# Side-chain substitutions in a nanobody against a RelE/ParE family toxin

A binder at this site had to cover nonpolar helical surface interspersed with acidic and basic side chains and bordered by a strand. Burying nonpolar groups is favorable, but removing water from an unpaired charge is costly. The target was a type II toxin-antitoxin system RelE/ParE family toxin from Varibaculum, and the binder was a 116-residue nanobody. All structures and effects were computed, and none was confirmed by experiment.

Target sequence: MGSYLIKYSDEALQDLKNIFEYIAIQLREPVIAAAQVNRIRECIRSLEQFPARNKVVAWEPWHSLEMRQIPVDNFIAFYTIDNDTSAVNVVRVFYGKRDVQSYVRQSS

Starting nanobody: QVQLVESGGGLVRTGGSLRLSCAASGSKLEFYETKWYRQAPGLQREWIATIYFFGYPVYASSVEGRFTGSRENEETVYLYLNNLEPEDTAVYYCEVDDLLTGRRYWGQGTQVTVSS

Folding the sequences together gives this model.
């Protein structure tokens, strides 16, 4: 009944690894780093239920791709829903104060 | 089908060391998390370590400082058991979560016996 399989892209997993490494190594706070990444993953796991509760982002190119977002502390996870396969595809995880729209356009 | 195989168990004297391994067969796992558990005769299964996919290990207080987990490559995770004591005698199990597919795997266990 409405349960979705959470799938991570390679890029999303690398984003999480980079978040860990920044906090753990550059800020020298490995315990906090692990807790932060695990909190992000737990929030993402909640998308197994009712993943459409978060609206599609309002800006292109991700609006047309039906990209949704979920905030976790100072981070935002971006994902799509594939209802044909009952999957949530986690695409990226960014720091929330980053200009994500400009970054995404430059990366295309 | 991915199957996990634990190995490296055996008989060792108090104060000795062993290296356990947890290896996937049938497929390579690129982003995965490993948990180690042990079960001594007559006791409940005990979590002892997690090696997160980003390489950070956490340990139960009962083994912290003596056991070290590390990810060797995309196919194998090790658990180094140092300064072993008779109460470390148990069957040791690994569990692997594949984060790309969302699937979980577990192995049959490897026996560790520590003699005085």
């Amino acid at each position: 009944m409405g349960s979705y399989l959470i799938k991570y892209s390679d890029e999303a997993l690398q984003d999480l690894k980079n978040i860990f490494e920044y906090i753990a190594i550059q800020l020298r706070e490995p315990v906090i780093a692990a807790a932060q990444v695990n909190r992000i993953r737990e929030c993402i796991r909640s998308l197994e239920q009712f993943p459409a509760r978060n609206k599609v982002v309002a800006w292109e190119p991700w609006h047309s791709l039906e990209m949704r977002q979920i905030p976790v502390d100072n981070f935002i996870a971006f994902y799509t829903i594939d209802n044909d396969t009952s999957a949530v595809n986690v695409v990226r995880v960014f720091y929330g104060k980053r200009d994500v729209q400009s970054y995404v356009r430059q990366s295309s | 089908q991915v199957q996990l195989v634990e190995s490296g168990g055996g008989l060792v004297r108090t104060g000795g060391s062993l290296r356990l391994s947890c290896a996937a067969s049938g497929s390579k796992l690129e982003f995965y998390e490993t948990k180690w558990y042990r079960q001594a005769p007559g006791l409940q299964r005990e979590w002892i370590a997690t090696i997160y996919f980003f390489g950070y290990p956490v340990y139960a207080s009962s083994v912290e400082g003596r056991f070290t987990g590390s990810r060797e490559n995309e196919e194998t995770v090790y658990l180094y058991l140092n300064n072993l004591e008779p109460e470390d005698t148990a069957v040791y199990y690994c569990e692997v979560d594949d984060l790309l597919t969302g699937r979980r795997y577990w192995g049959q266990g490897t026996q560790v016996t520590v003699s005085s």

Numbering ran sequentially along each chain, without an antibody scheme. Each mutant was built on and compared with the current lead, initially the starting nanobody, and all substitutions were in the binder.

## CDR1 and CDR3 around target Leu13

With Phe31→Ser and Leu99→Ala, the modelled complex weakened greatly. In CDR1, Phe31 had packed against target Asp10 and Leu13, whereas serine made no stable contact. In CDR3, Ala99 kept target Leu13 and gained packing and a backbone hydrogen bond with target Tyr8, but lost target Arg41. Either truncation could have cost too much buried surface.

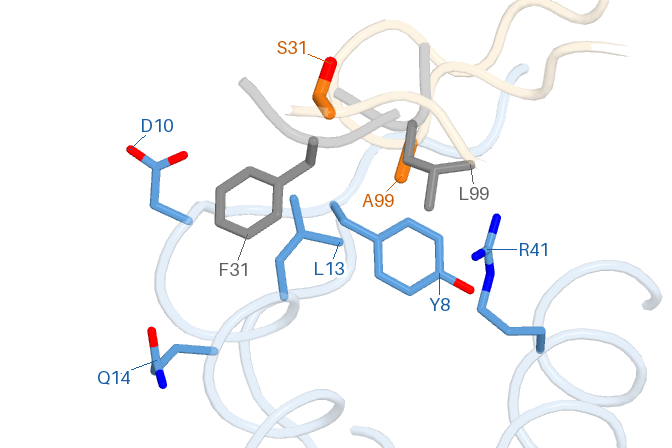
Phe31→Ser and Leu99→Ala near target Tyr8, Asp10, Leu13 and Arg41, with old side chains gray, new ones orange and target residues blue. Dashes in these pictures mark polar contacts in a single prediction; only those that persist from model to model count as bonds in the text.

The Leu99→Phe mutant was predicted to bind far less avidly than the current lead. The nanobody adopted a different pose, with the ring against target Leu16, Val37 and Arg41 and away from Leu13. The original space probably could not accommodate it.

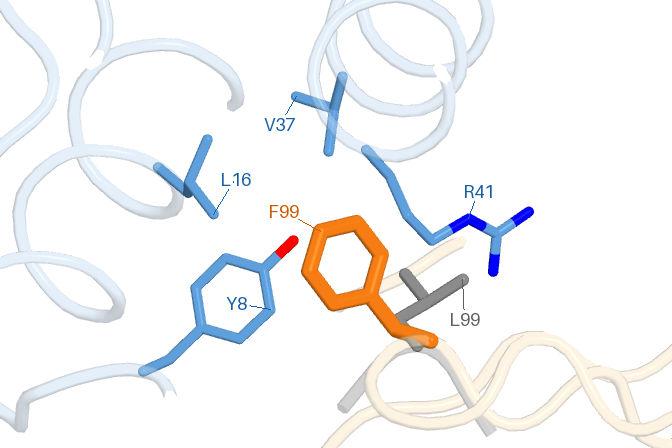
Leu99→Phe near target Leu16, Val37 and Arg41, with the old binder superposed on the new pose.

## The CDR2 aromatics and the CDR3 tip

Were Tyr56→His and Leu100→Asp adopted, the target was expected to be held more weakly. In CDR2, Tyr56 had covered target Phe20, Pro30 and Ala34, and the smaller histidine lost Pro30. Leu100 had packed on target Asp10 and Leu13, whereas aspartate set a potentially repulsive negative charge beside Asp10.

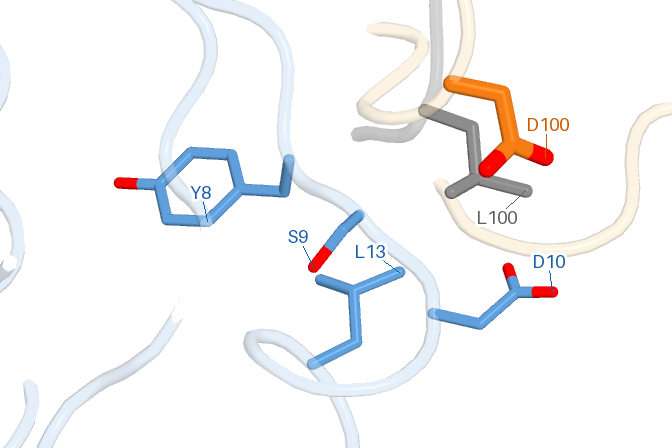
Leu100→Asp near target Asp10 and Leu13.

Owing to Phe31→Met and Tyr56→Glu, the predicted complex weakened sharply, and no reliable pose emerged. Two contacting rings had been removed, and glutamate seemed ill suited to the nonpolar patch around target Phe20, but the cause could not be assigned.

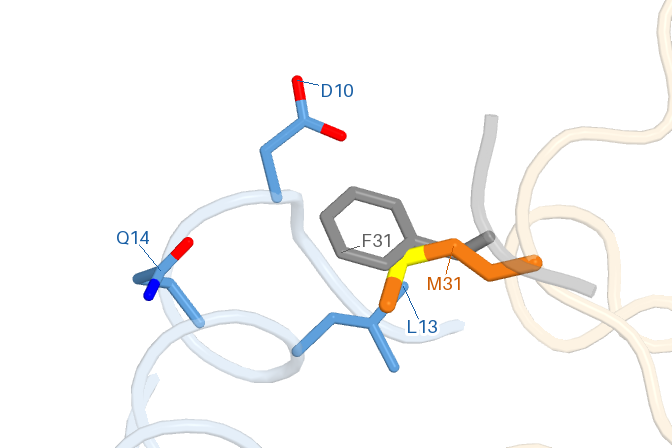
Phe31→Met near target Asp10, Leu13 and Gln14.

The Phe54→Tyr, Tyr56→Ala mutant was expected to bind less avidly. CDR2 position 54 moved from target Phe20, Ala34 and Val37 to Leu16 and Lys17, while Ala56 traded the tyrosine's packing for a backbone hydrogen bond to target Asn38. Binder Phe53 also left target Leu13 and Leu16. New polar contacts with target Glu42 and Arg45 apparently did not compensate.

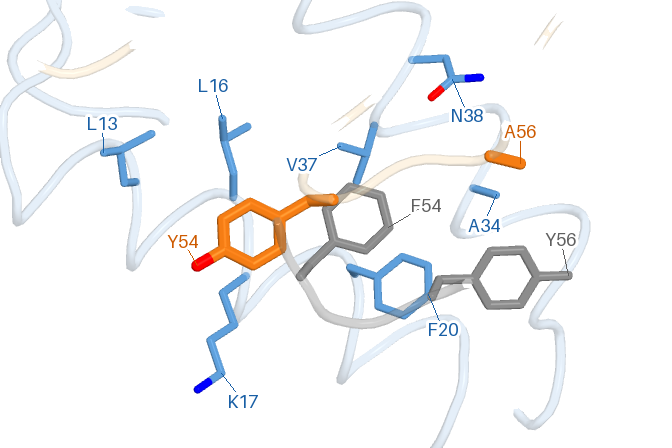
Phe54→Tyr and Tyr56→Ala near target Leu16, Lys17, Phe20, Ala34 and Asn38.

With Leu100→Arg, the target was predicted to be held more tightly. Arginine exchanged packing on target Asp10 and Leu13 for a salt bridge with Asp10, and binder Glu30 no longer lay near that like charge. Pairing the carboxylate probably suited it better than covering it with hydrocarbon. This mutant became the current lead.

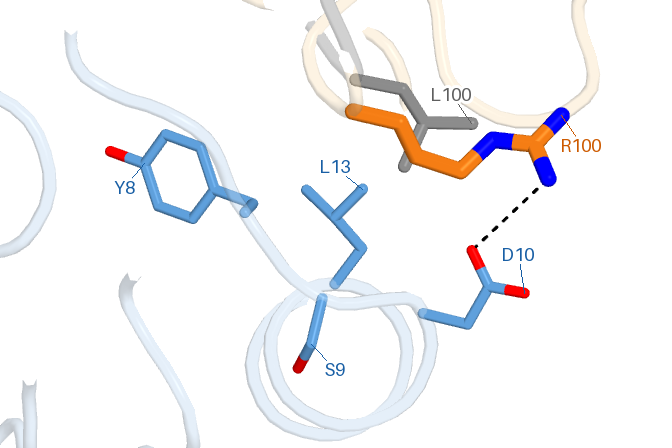
Leu100→Arg near target Asp10 and Leu13.

Following Tyr56→Gln and Thr101→Lys, the modelled complex weakened greatly. Glutamine retained only target Phe20 of the tyrosine's partners, and binder Phe54 lost target Ala34. In CDR3, Thr101 had grazed target Leu5 and Lys7, and lysine grazed only Lys7. Lost ring coverage was a plausible cause, though not an isolated one.

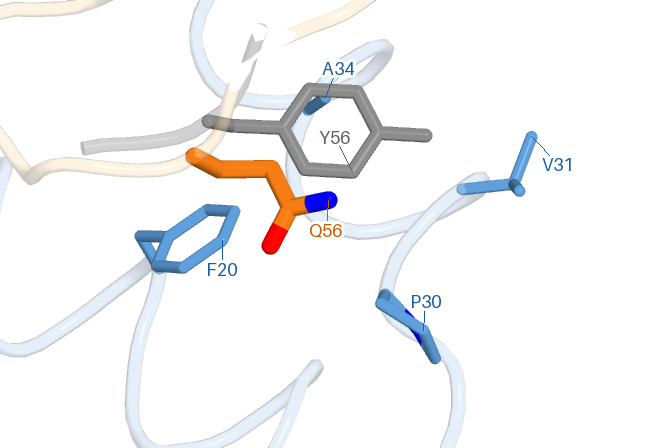
Tyr56→Gln near target Phe20, Pro30 and Ala34.

## CDR3 and the target strand

The Phe31→Val, Leu99→Ala mutant was predicted to bind less avidly. Val31 had no lasting contact. Leu99, which in the current lead also formed a backbone hydrogen bond with target Tyr8, gave way to an alanine with only a backbone hydrogen bond to target Arg41. The pose shifted and binder Glu33 lost its salt bridge to that arginine, suggesting that the larger side chains had helped seat the nanobody.

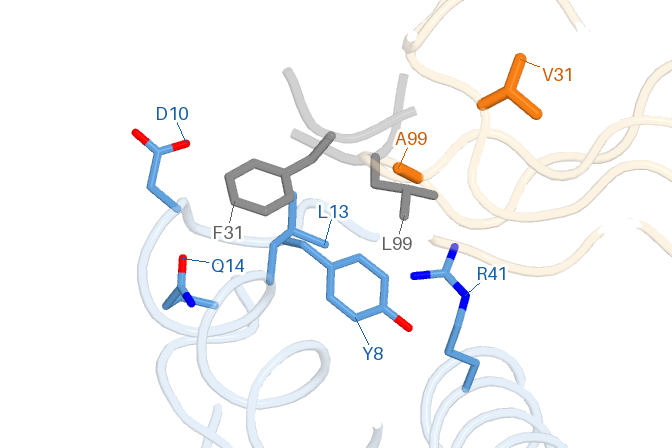
Phe31→Val and Leu99→Ala near target Tyr8, Asp10, Leu13 and Arg41.

Were Leu99→Thr adopted, the computed hold on the target would be far weaker. Threonine still touched target Leu13 but lost Arg41 and the backbone bond to Tyr8. It was probably too short and polar to fill the leucine's place.

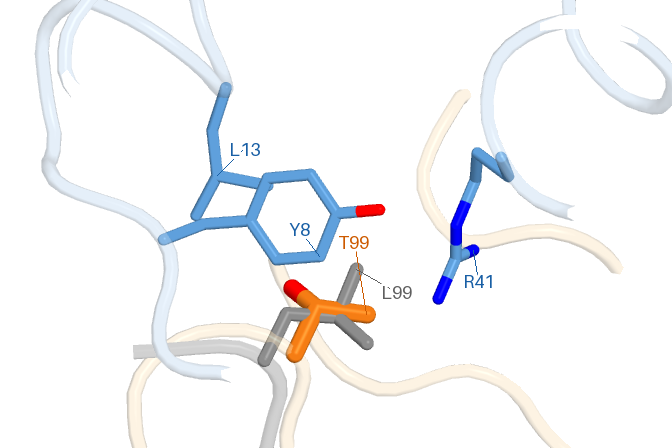
Leu99→Thr near target Tyr8, Leu13 and Arg41.

Owing to Lys28→Thr and Gly102→Ala, the predicted complex strengthened. CDR1 position 28 had no stable contact in either form. In CDR3, Gly102 had only brushed target Leu5, Ile6 and Lys7, whereas alanine packed on Leu5. The added methyl group may have helped, although its effect was not separated. Binder Glu30 again approached target Asp10, yet both substitutions were carried forward.

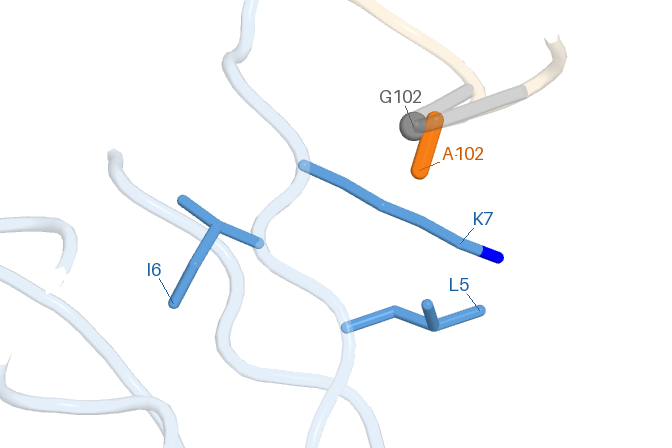
Gly102→Ala near target Leu5, Ile6 and Lys7.

The Phe54→Tyr, Arg100→Val mutant was expected to bind far less avidly. Tyr54 kept target Phe20 and Val37 but lost Ala34, and binder Tyr52 lost its hydrogen bond and packing with target Asn38. Valine gave up the salt bridge to target Asp10 and only skimmed that region. Either the missing charge or the added hydroxyl could have been responsible.

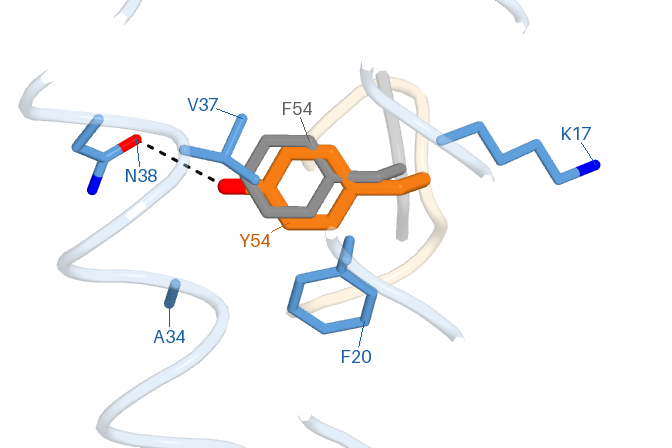
Phe54→Tyr near target Phe20, Ala34, Val37 and Asn38.

With Leu99→Arg, the target was predicted to be held far more weakly, and no dependable pose was found. A long cation was presumably a poor replacement for a leucine packed against target Leu13 and the positively charged Arg41.

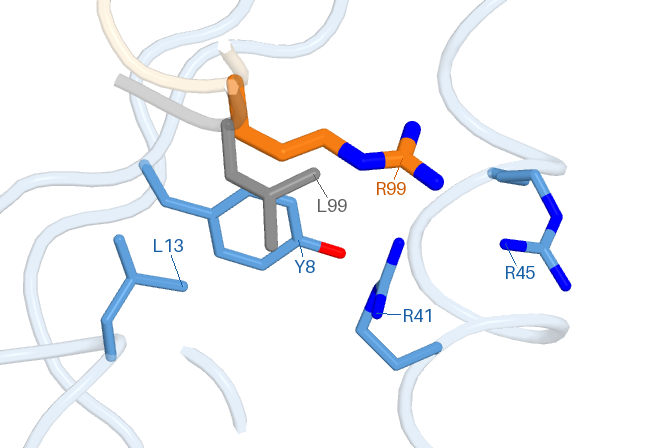
Leu99→Arg near target Tyr8, Leu13, Arg41 and Arg45, with the mutant superposed on the earlier pose.

After Leu99→Gln and Arg100→Trp, the modelled complex weakened greatly and again lacked a reliable pose. The pair removed both a nonpolar contact with target Leu13 and the charge complementing target Asp10, and the two effects could not be distinguished.

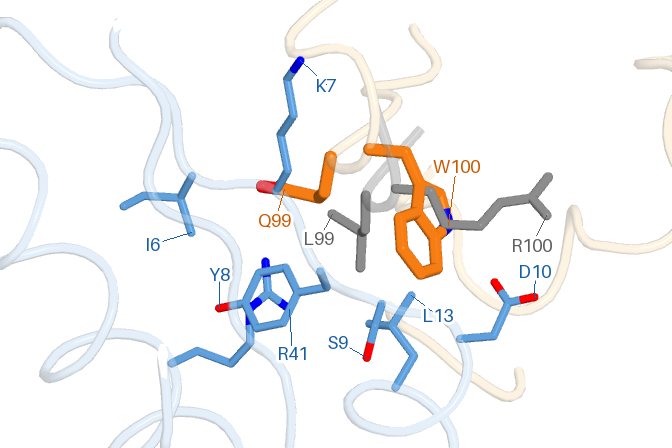
Leu99→Gln and Arg100→Trp near target Tyr8, Asp10, Leu13 and Arg41, with the mutant superposed on the earlier pose.

## The helical face around target Arg41

The Phe53→Leu, Arg100→Leu mutant was predicted to bind far less avidly. In a different pose, CDR2 position 53 moved from target Leu13 and Leu16 to Phe20 and Val37, while Leu100 lay against target Arg41 and Arg45, abandoning Asp10. The ring and salt bridge may together have fixed the orientation.

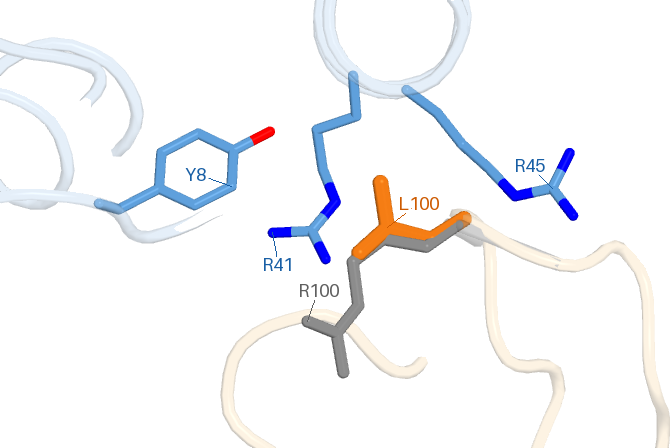
Arg100→Leu near target Tyr8, Arg41 and Arg45, with the old binder superposed on the new pose.

Once Glu33→Asp and Arg103→Lys were introduced, the target was expected to be held more tightly. In CDR1, the shorter Asp33 preserved the salt bridge to target Arg41, while CDR3 position 103 remained without stable contact. Binder Phe53 gained packing on Arg41, and binder Glu30 left target Asp10. The shorter acid may have repositioned Arg41, but neither substitution was tested alone. Both entered the current lead.

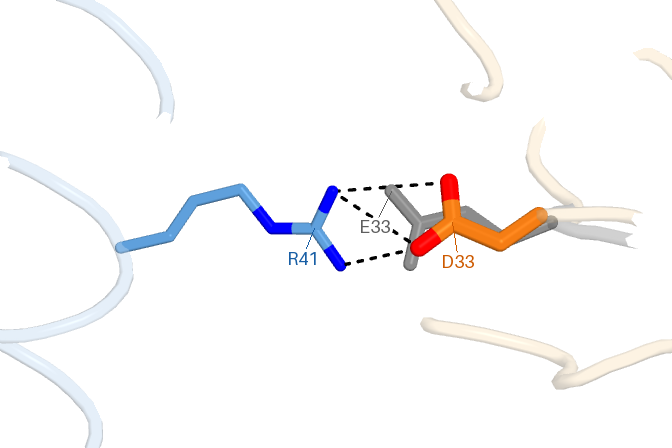
Glu33→Asp near target Arg41.

Owing to Phe53→Ile and Tyr56→Arg, the predicted complex weakened sharply. Phe53 had packed on target Leu13, Leu16, Lys17 and Arg41, whereas isoleucine made only glancing contacts. Arg56 kept target Ala34 and gained a backbone hydrogen bond to Asn38, but lost Phe20 and Pro30. Neither appeared to replace a ring's broad surface.

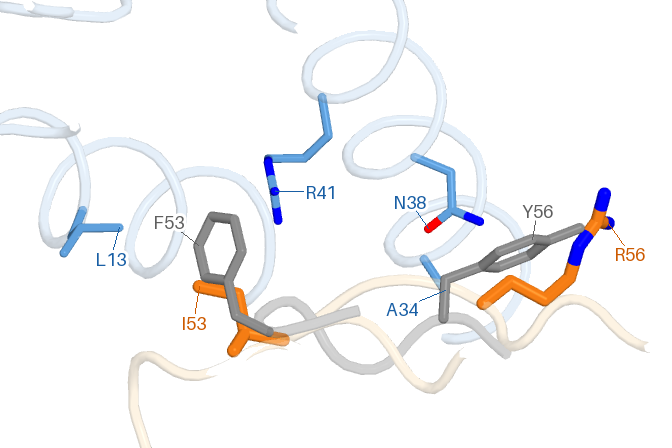
Phe53→Ile and Tyr56→Arg near target Leu13, Ala34, Asn38 and Arg41, with the old binder superposed on the new pose.

## The whole interface

The best design carried Lys28→Thr, Glu33→Asp, Leu100→Arg, Gly102→Ala and Arg103→Lys. It was predicted to bind far better than the starting nanobody, through a confidently modelled interface in which binder Glu30 formed a salt bridge with target Lys17.

Final nanobody: QVQLVESGGGLVRTGGSLRLSCAASGSTLEFYDTKWYRQAPGLQREWIATIYFFGYPVYASSVEGRFTGSRENEETVYLYLNNLEPEDTAVYYCEVDDLRTAKRYWGQGTQVTVSS

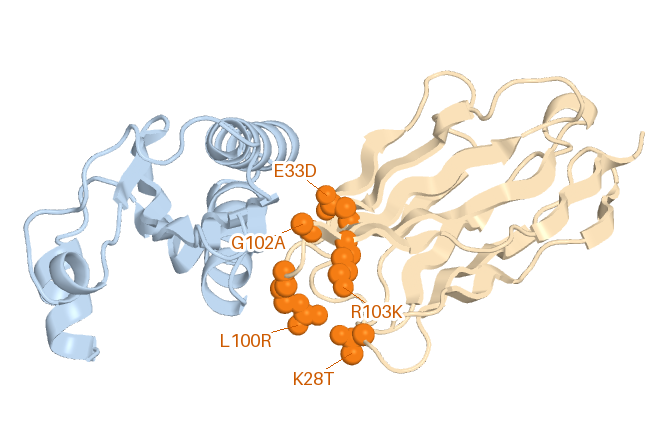
The final complex, with the target pale blue, the binder pale orange and side chains that differ from the start as orange spheres.

The predictions favored an aromatic cover for the target's helices: binder Phe31 and Phe53 around target Leu13, Phe54 and Tyr56 around target Phe20 and Ala34, and Tyr52 at target Asn38. Every mutant that replaced one of these rings fared worse, although each also carried a second substitution and Tyr52 was never varied. Binder position 99 called for leucine, since phenylalanine, threonine and arginine each caused a large predicted loss on their own.

Around this core, the models favored complementary charges, with binder Arg100 at target Asp10 and binder Asp33 at target Arg41, and possibly a small nonpolar contact from binder Ala102 to target Leu5. They argued against an acid beside target Asp10, a cation at binder position 99, and trading broad aromatic packing for isolated polar contacts.